The starting design is an antibody Fv that sits against a largely helical face of a nucleotidyltransferase domain-containing protein from Azospirillum sp. The heavy chain makes nearly all the contacts. Residues are numbered sequentially along each chain, not by an antibody convention.

Target: MPDTLTKKVPDPLALDVVRELKARLQRRFGDRLVAVYLFGSRARGDHRPDSDTDVAVFLEEEENDPVEERYDVIDDSYDLLLERGLYIQPWTLPEGARQDPRRYRCGPLVASILRDGIQV

Starting design: VH: EVKLVESGGGLVKPGGSLKLSCAASGFTFRNYFMSWVRQTPEKRLEWVVSIYPRGEALYLDSVKGRFTVSRDNARNILYLQMTSLRSEDTAMYFCARIKVTPGTLNYHLDVWGAGTSVTVSS VL: DVLMTQTPLSLPVSLGDQASISCRSSQTLLKSNGTTQLDWFLQKPGQSPKLLIYKVSERASGVPDRFSGSGSGTDFTLKISRVEAEDLGVYYCFQMLNHQGTFGGGTKLEIK

Structure prediction before any mutation:
Amino acid sequence: MPDTLTKKVPDPLALDVVRELKARLQRRFGDRLVAVYLFGSRARGDHRPDSDTDVAVFLEEEENDPVEERYDVIDDSYDLLLERGLYIQPWTLPEGARQDPRRYRCGPLVASILRDGIQV
Amino acid sequence: EVKLVESGGGLVKPGGSLKLSCAASGFTFRNYFMSWVRQTPEKRLEWVVSIYPRGEALYLDSVKGRFTVSRDNARNILYLQMTSLRSEDTAMYFCARIKVTPGTLNYHLDVWGAGTSVTVSS
Amino acid sequence: DVLMTQTPLSLPVSLGDQASISCRSSQTLLKSNGTTQLDWFLQKPGQSPKLLIYKVSERASGVPDRFSGSGSGTDFTLKISRVEAEDLGVYYCFQMLNHQGTFGGGTKLEIK
């Protein structure tokens, strides 16, 4: 019986894929990419084979193109789905929310990521 | 055999609403971008909207705020909720699959349905 | 937004002729990764559009080799080396740079 389901071991495949995603995002955003986290069930180790791979992408804020940046992150994630077969759910988040979650609507999510996520 | 079947078209007055459906089969629907493309009576083709596998969407500017695309990945159905319809929205509406070329992010409308007709008229 | 201009609007031909259709974009379609997304569709009478050519020159599955695509930057051409009756219909070029698609206005290939 699965009483060893207290698996706190992150999914190694998910970590490998998220490291590759980070490398691609580093090329795209340069110094504006501040941090990338794996979070959710694959970070906790309680995922199913068909679970999403939840990824937080923290960017320095720019006022001009927030919608385009979100779609650029989604595109790089989808490219990895096509190559590696692992479905990534990316979350493009402002770096300010890591510094002061109370200022942001996404603050509760960011707090959860900082508590339970794995920085890659 | 990849198959896309649209339904829900009809005649509606200006300002009215319609919801289109597209039933998909023969492929792993939840992994594909999907699109609605319309053809006006003048035979002009217009891309209307694309939706990512997990629901993010990009719209033609003239429909933004009036049209909402959605998908049910468990049932393999793509939807287009249309509101505040105008005579300019009169068209044949096609459901289309987008195939993405790995590593290059080139987007190809590789499979189309037969379309469903929408007429917005007084 | 990217404007796509096709010429001619109508192209009358005899069976067996070569046909050539032009598509021009208002800005380069060359992406930073060196690829170009320019696709061609054929819509036969009473049917939905069907993908013929993608990435400028790649034939879609089942498309005969009498269809060829070429071009770069802003200028693109679709050629049919020997027109057959099944080739008649309306041809559209298409781009989706920056996730926003636009079609050309169409070129009707017709007899005579």

Heavy-chain CDR-H1 meets target Tyr78, CDR-H2 stretches from target Arg70 and Tyr71 to Tyr87 and Gln89, and CDR-H3 lies along target Asp75, Tyr78, Asp79 and Leu82. Light-chain CDR-L3 also reaches target Asp75. All structures and binding outcomes here are computational estimates, and none has been measured.

## Variant 1: heavy-chain F33W/L58I/P102L

Each change falls in a different loop: heavy-chain Phe33 packs against target Tyr78, Leu58 against target Tyr71, and Pro102 against target Leu82. Predicted affinity decreases sharply from that of the starting design, and no reliable complex emerges. A bulkier ring, a β-branched side chain or a less rigid CDR-H3 could each disturb the fit, but their effects cannot be separated.

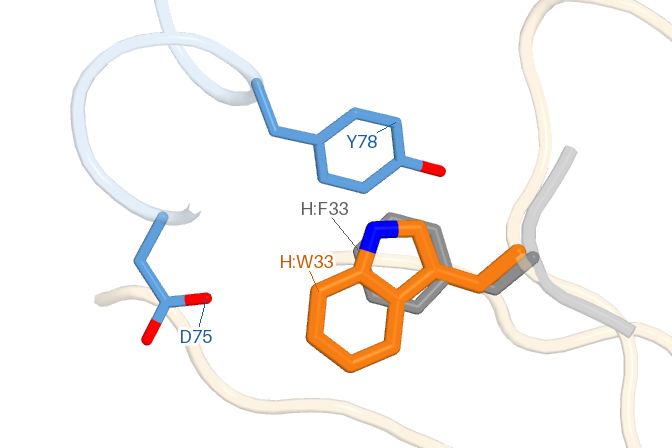
Heavy-chain F33W beside target Asp75 and Tyr78, with the old side chain gray, the new one orange and target residues blue. Dashes in these pictures mark polar contacts in a single prediction; the discussion ignores those that don't recur across predictions.

## Variant 2: heavy-chain P53T/E56R, light-chain H99K

Heavy-chain Pro53 rests on target Tyr78 and Tyr87, while heavy-chain Glu56 forms a salt bridge with target Arg70 and touches Ile74. Light-chain His99 hydrogen-bonds to target Asp75. The combination is computed to be highly unfavorable, leaving the binding pose uncertain. Placing arginine opposite target Arg70 may cause repulsion, although either other change could contribute.

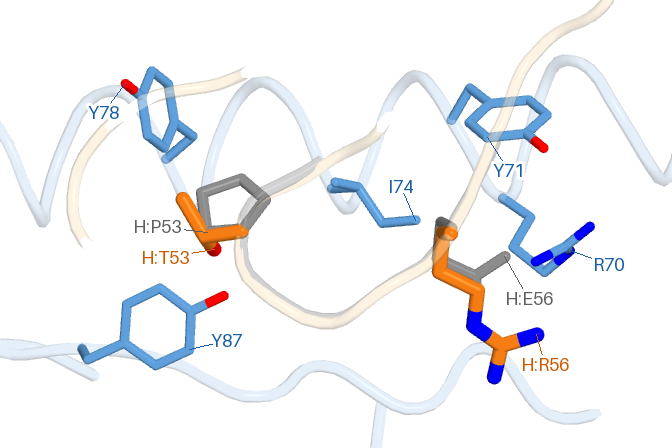
Heavy-chain E56R/P53T laid onto the earlier design's pose, with target Arg70, Tyr71, Ile74, Tyr78 and Tyr87.

## Variant 3: heavy-chain F33L

This change replaces the CDR-H1 ring that contacts target Tyr78 with an aliphatic group. Predicted affinity is essentially unchanged, and the starting design remains the running best. Leucine packs against the same tyrosine, suggesting that this contact does not require an aromatic partner.

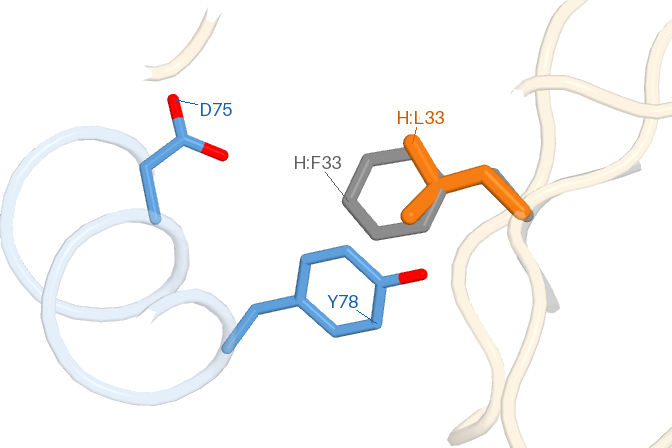
Heavy-chain F33L with target Asp75 and Tyr78.

## Variant 4: heavy-chain F33D

The same phenylalanine against target Tyr78 now becomes a short, charged aspartate. Predicted affinity is far lower, and the complex cannot be modelled with confidence. Aspartate probably fails to supply the nonpolar surface that both phenylalanine and leucine offer, and it brings negative charge toward an acidic helix.

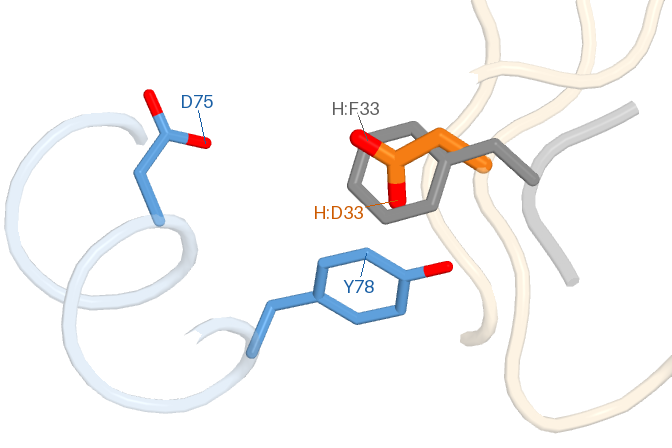
Heavy-chain F33D with target Asp75 and Tyr78.

## Variant 5: heavy-chain F33L/R54G/T101D

Alongside the leucine substitution at target Tyr78, this variant removes heavy-chain Arg54, which pairs with target Asp52, packs on Tyr87 and Gln89, and hydrogen-bonds to Tyr87 through its backbone. Heavy-chain Thr101 has no persistent target contact. Predicted affinity increases greatly, and all three changes enter the running best.

Heavy-chain Leu33 still meets target Tyr78, Gly54 retains only the backbone bond, and Asp101 makes no lasting contact. Light-chain His99 also loses its packing on target Asp75. The contacts do not explain the gain. Since F33L alone was neutral, an effect of the other two changes on loop shape is plausible, but neither is isolated.

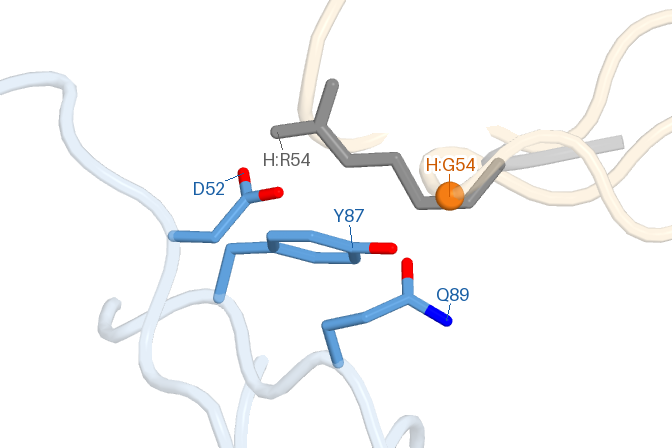
Heavy-chain R54G with target Asp52, Tyr87 and Gln89.

## Variant 6: heavy-chain R30Y/N31D/A57S

Heavy-chain Arg30 only grazes target Asp50. Heavy-chain Asn31 touches target Leu81 and makes a backbone hydrogen bond to Tyr78, and Ala57 makes one to target Tyr71. The variant is far inferior to the running best by the predicted score.

Both backbone bonds survive, heavy-chain Tyr30 reaches target Tyr87, and light-chain His99 gains contact with Tyr71. However, heavy-chain Asp31 no longer packs on target Leu81, and Val100 loses target Leu82. That lost packing, or a more negative CDR-H1 facing an acidic surface, may be responsible.

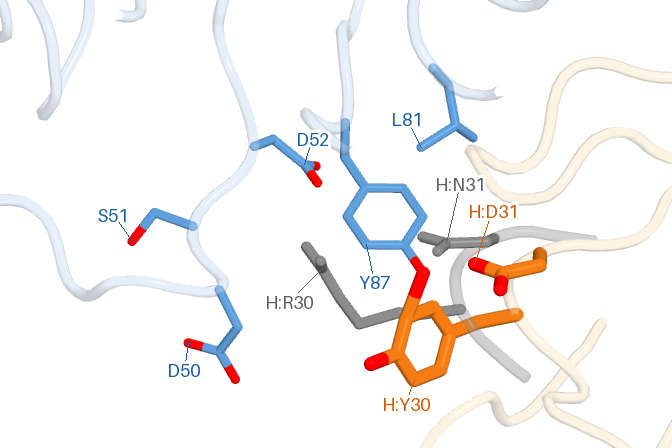
Heavy-chain N31D/R30Y with target Asp50, Ser51, Asp52, Leu81 and Tyr87.

## Variant 7: light-chain H99R

In the running best, this CDR-L3 histidine hydrogen-bonds to target Asp75. With arginine, predicted affinity is higher, and the change is carried forward. The new side chain forms salt bridges with target Glu68, Asp72 and Asp75 and packs on Tyr71. Its length and dependable positive charge likely suit these carboxylates, which line up on successive helical turns, better than a mostly neutral histidine does.

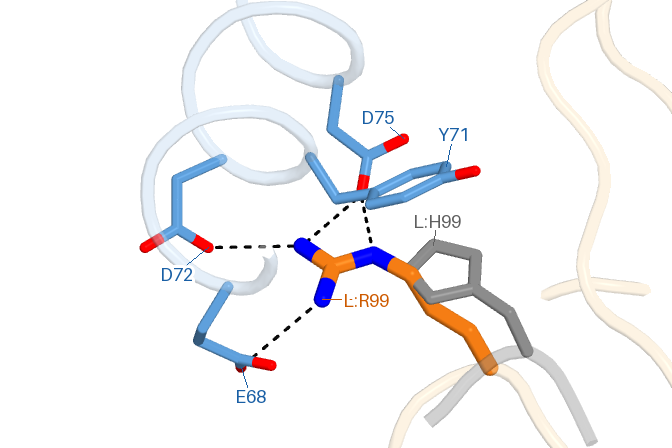
Light-chain H99R with target Glu68, Tyr71, Asp72 and Asp75.

## Variant 8: heavy-chain Y107R

Heavy-chain Tyr107, in CDR-H3, also hydrogen-bonds to target Asp75. Its replacement is computed to be favorable and joins the running best. Arginine turns the contact into a salt bridge, presumably adding charge attraction where tyrosine offered only a neutral hydroxyl.

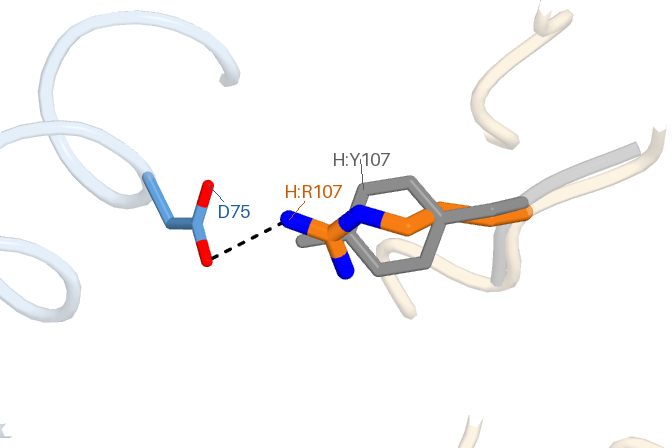
Heavy-chain Y107R with target Asp75.

## Variant 9: heavy-chain R30N/L33F/G54F

Heavy-chain Arg30 lies at the edge of target Asp50, Leu33 contacts target Tyr78, and Gly54 bonds to target Tyr87 through its backbone. Predicted affinity decreases steeply, so the running best stands.

Heavy-chain Phe33 keeps target Tyr78, Asn30 makes a backbone bond to Tyr87, and Phe54 packs on Tyr87, Ile88 and Gln89 but lacks the glycine's bond. Heavy-chain Glu56 exchanges a hydrogen bond to target Gln89 for a salt bridge with Arg70. Bulk at position 54 may displace CDR-H2, which would fit the gain that accompanied R54G, though neither variant tests that position alone.

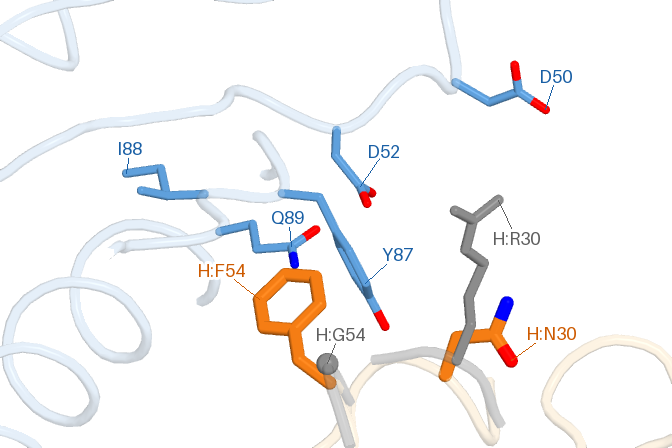
Heavy-chain G54F/R30N with target Asp50, Asp52, Tyr87, Ile88 and Gln89.

## Variant 10: heavy-chain L33Y

The leucine against target Tyr78 becomes a ring bearing a hydroxyl. Predicted affinity is lower than for the running best. Tyrosine preserves the packing and hydrogen-bonds to target Asp75, but heavy-chain Tyr52 loses its own contacts with that aspartate, and Glu56 again shifts from target Gln89 to Arg70. Because phenylalanine and leucine were comparable earlier, the hydroxyl is the likely cause, apparently competing with an existing donor.

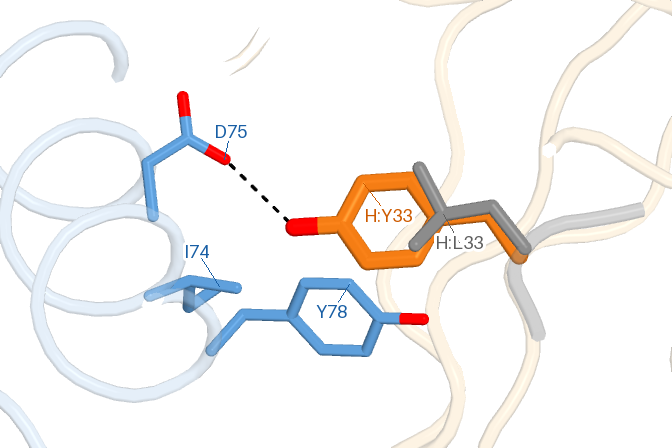
Heavy-chain L33Y with target Ile74, Asp75 and Tyr78.

## Variant 11: heavy-chain L58F

Heavy-chain Leu58, in CDR-H2, packs against target Tyr71. The phenylalanine variant is inferior by the predicted score and is set aside. It touches the same tyrosine and gains no new partner. The contacts leave the decline unexplained, although the rigid ring may fit less closely.

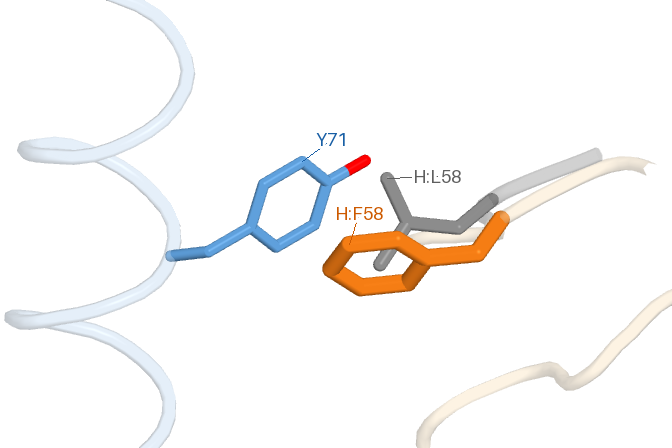
Heavy-chain L58F with target Tyr71.

## Variant 12: heavy-chain L33V/Y52F, light-chain R99K

Heavy-chain Leu33 contacts target Tyr78, and heavy-chain Tyr52 lies against target Tyr71, Ile74 and Asp75, hydrogen-bonding to the last. Light-chain Arg99 bridges target Asp72 and Asp75 and bonds to the backbone of Tyr71. Though individually conservative, the changes together are computed to be strongly unfavorable and yield no dependable pose. Shorter packing, a missing hydroxyl and lysine's more limited hydrogen bonding may add up.

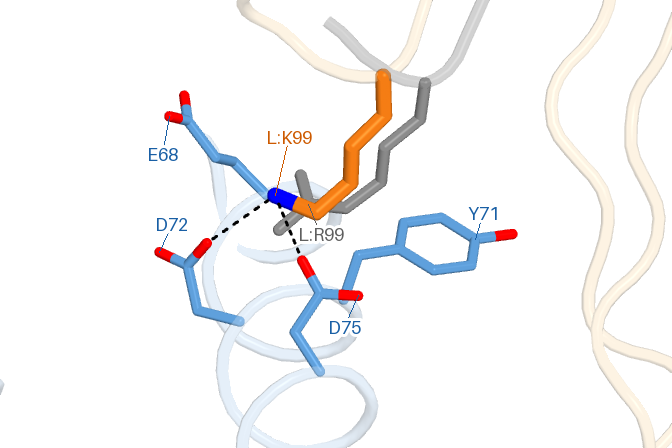
Light-chain R99K with target Glu68, Tyr71, Asp72 and Asp75.

## Variant 13: heavy-chain R30F/Y52K, light-chain R99G

Heavy-chain Arg30 is marginal at target Asp50, whereas heavy-chain Tyr52 and light-chain Arg99 both engage target Tyr71 and Asp75. Predicted affinity is much lower, and the antibody's placement becomes uncertain. Losing both the ring and the guanidinium probably undermines the centre of the interface, though no single change can be blamed.

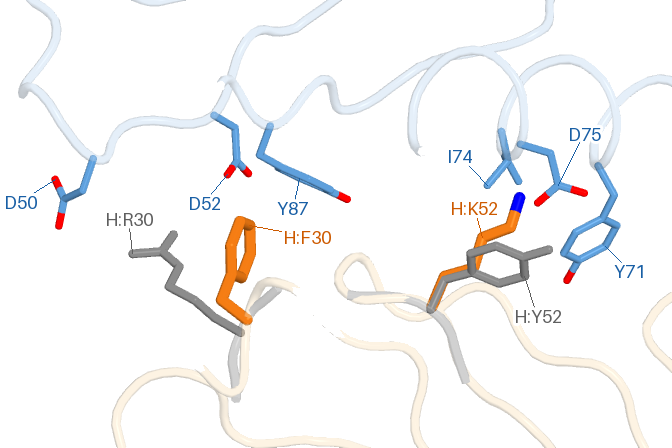
Heavy-chain Y52K/R30F laid onto the earlier design's pose, with target Asp50, Asp52, Tyr71, Ile74, Asp75 and Tyr87.

## Variant 14: heavy-chain Y52F

This change removes only the hydroxyl that bonds to target Asp75, leaving the ring that rests on Tyr71 and Ile74. Predicted affinity decreases, and the running best is retained. The ring keeps those two partners but loses target Asp75. Light-chain Arg99 also loses its bond to the target Tyr71 backbone, and heavy-chain Glu56 moves from target Gln89 to Arg70. The hydroxyl thus appears to help position its neighbours as well as bind the aspartate.

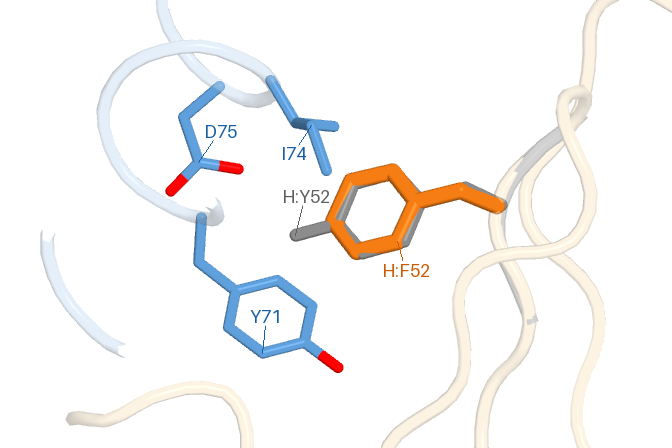
Heavy-chain Y52F with target Tyr71, Ile74 and Asp75.

## The resulting design

The overall best is variant 8, carrying heavy-chain F33L/R54G/T101D/Y107R and light-chain H99R. Its interface is modelled with confidence, and its predicted affinity is far higher than that of the starting design.

Final design: VH: EVKLVESGGGLVKPGGSLKLSCAASGFTFRNYLMSWVRQTPEKRLEWVVSIYPGGEALYLDSVKGRFTVSRDNARNILYLQMTSLRSEDTAMYFCARIKVDPGTLNRHLDVWGAGTSVTVSS VL: DVLMTQTPLSLPVSLGDQASISCRSSQTLLKSNGTTQLDWFLQKPGQSPKLLIYKVSERASGVPDRFSGSGSGTDFTLKISRVEAEDLGVYYCFQMLNRQGTFGGGTKLEIK

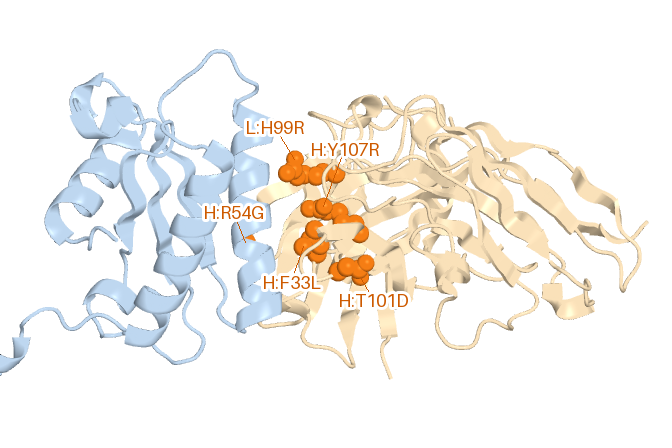
The whole final complex, with the target pale blue, the binder pale orange and side chains that differ from the start as orange spheres.

The predictions favor a binder that surrounds target Asp75 and its acidic neighbours with positive charge and hydrogen-bond donors: arginine at light-chain 99 and heavy-chain 107, and tyrosine at heavy-chain 52. Around this centre they favor nonpolar packing, with leucine or phenylalanine at heavy-chain 33 against target Tyr78 and leucine at heavy-chain 58 against Tyr71. Heavy-chain Pro53, Val100 and Pro102 complete the packing on target Tyr78, Tyr87 and Leu82, although their individual contributions are untested. Glycine at heavy-chain 54 and aspartate at 101 are supported only in combination.

The predictions disfavor aspartate or tyrosine at heavy-chain 33, phenylalanine at 52 or 58 and, less certainly, bulk at 54. They also caution against valuing a contact in isolation, since the salt bridge from heavy-chain Glu56 to target Arg70 repeatedly returns in variants of lower predicted affinity.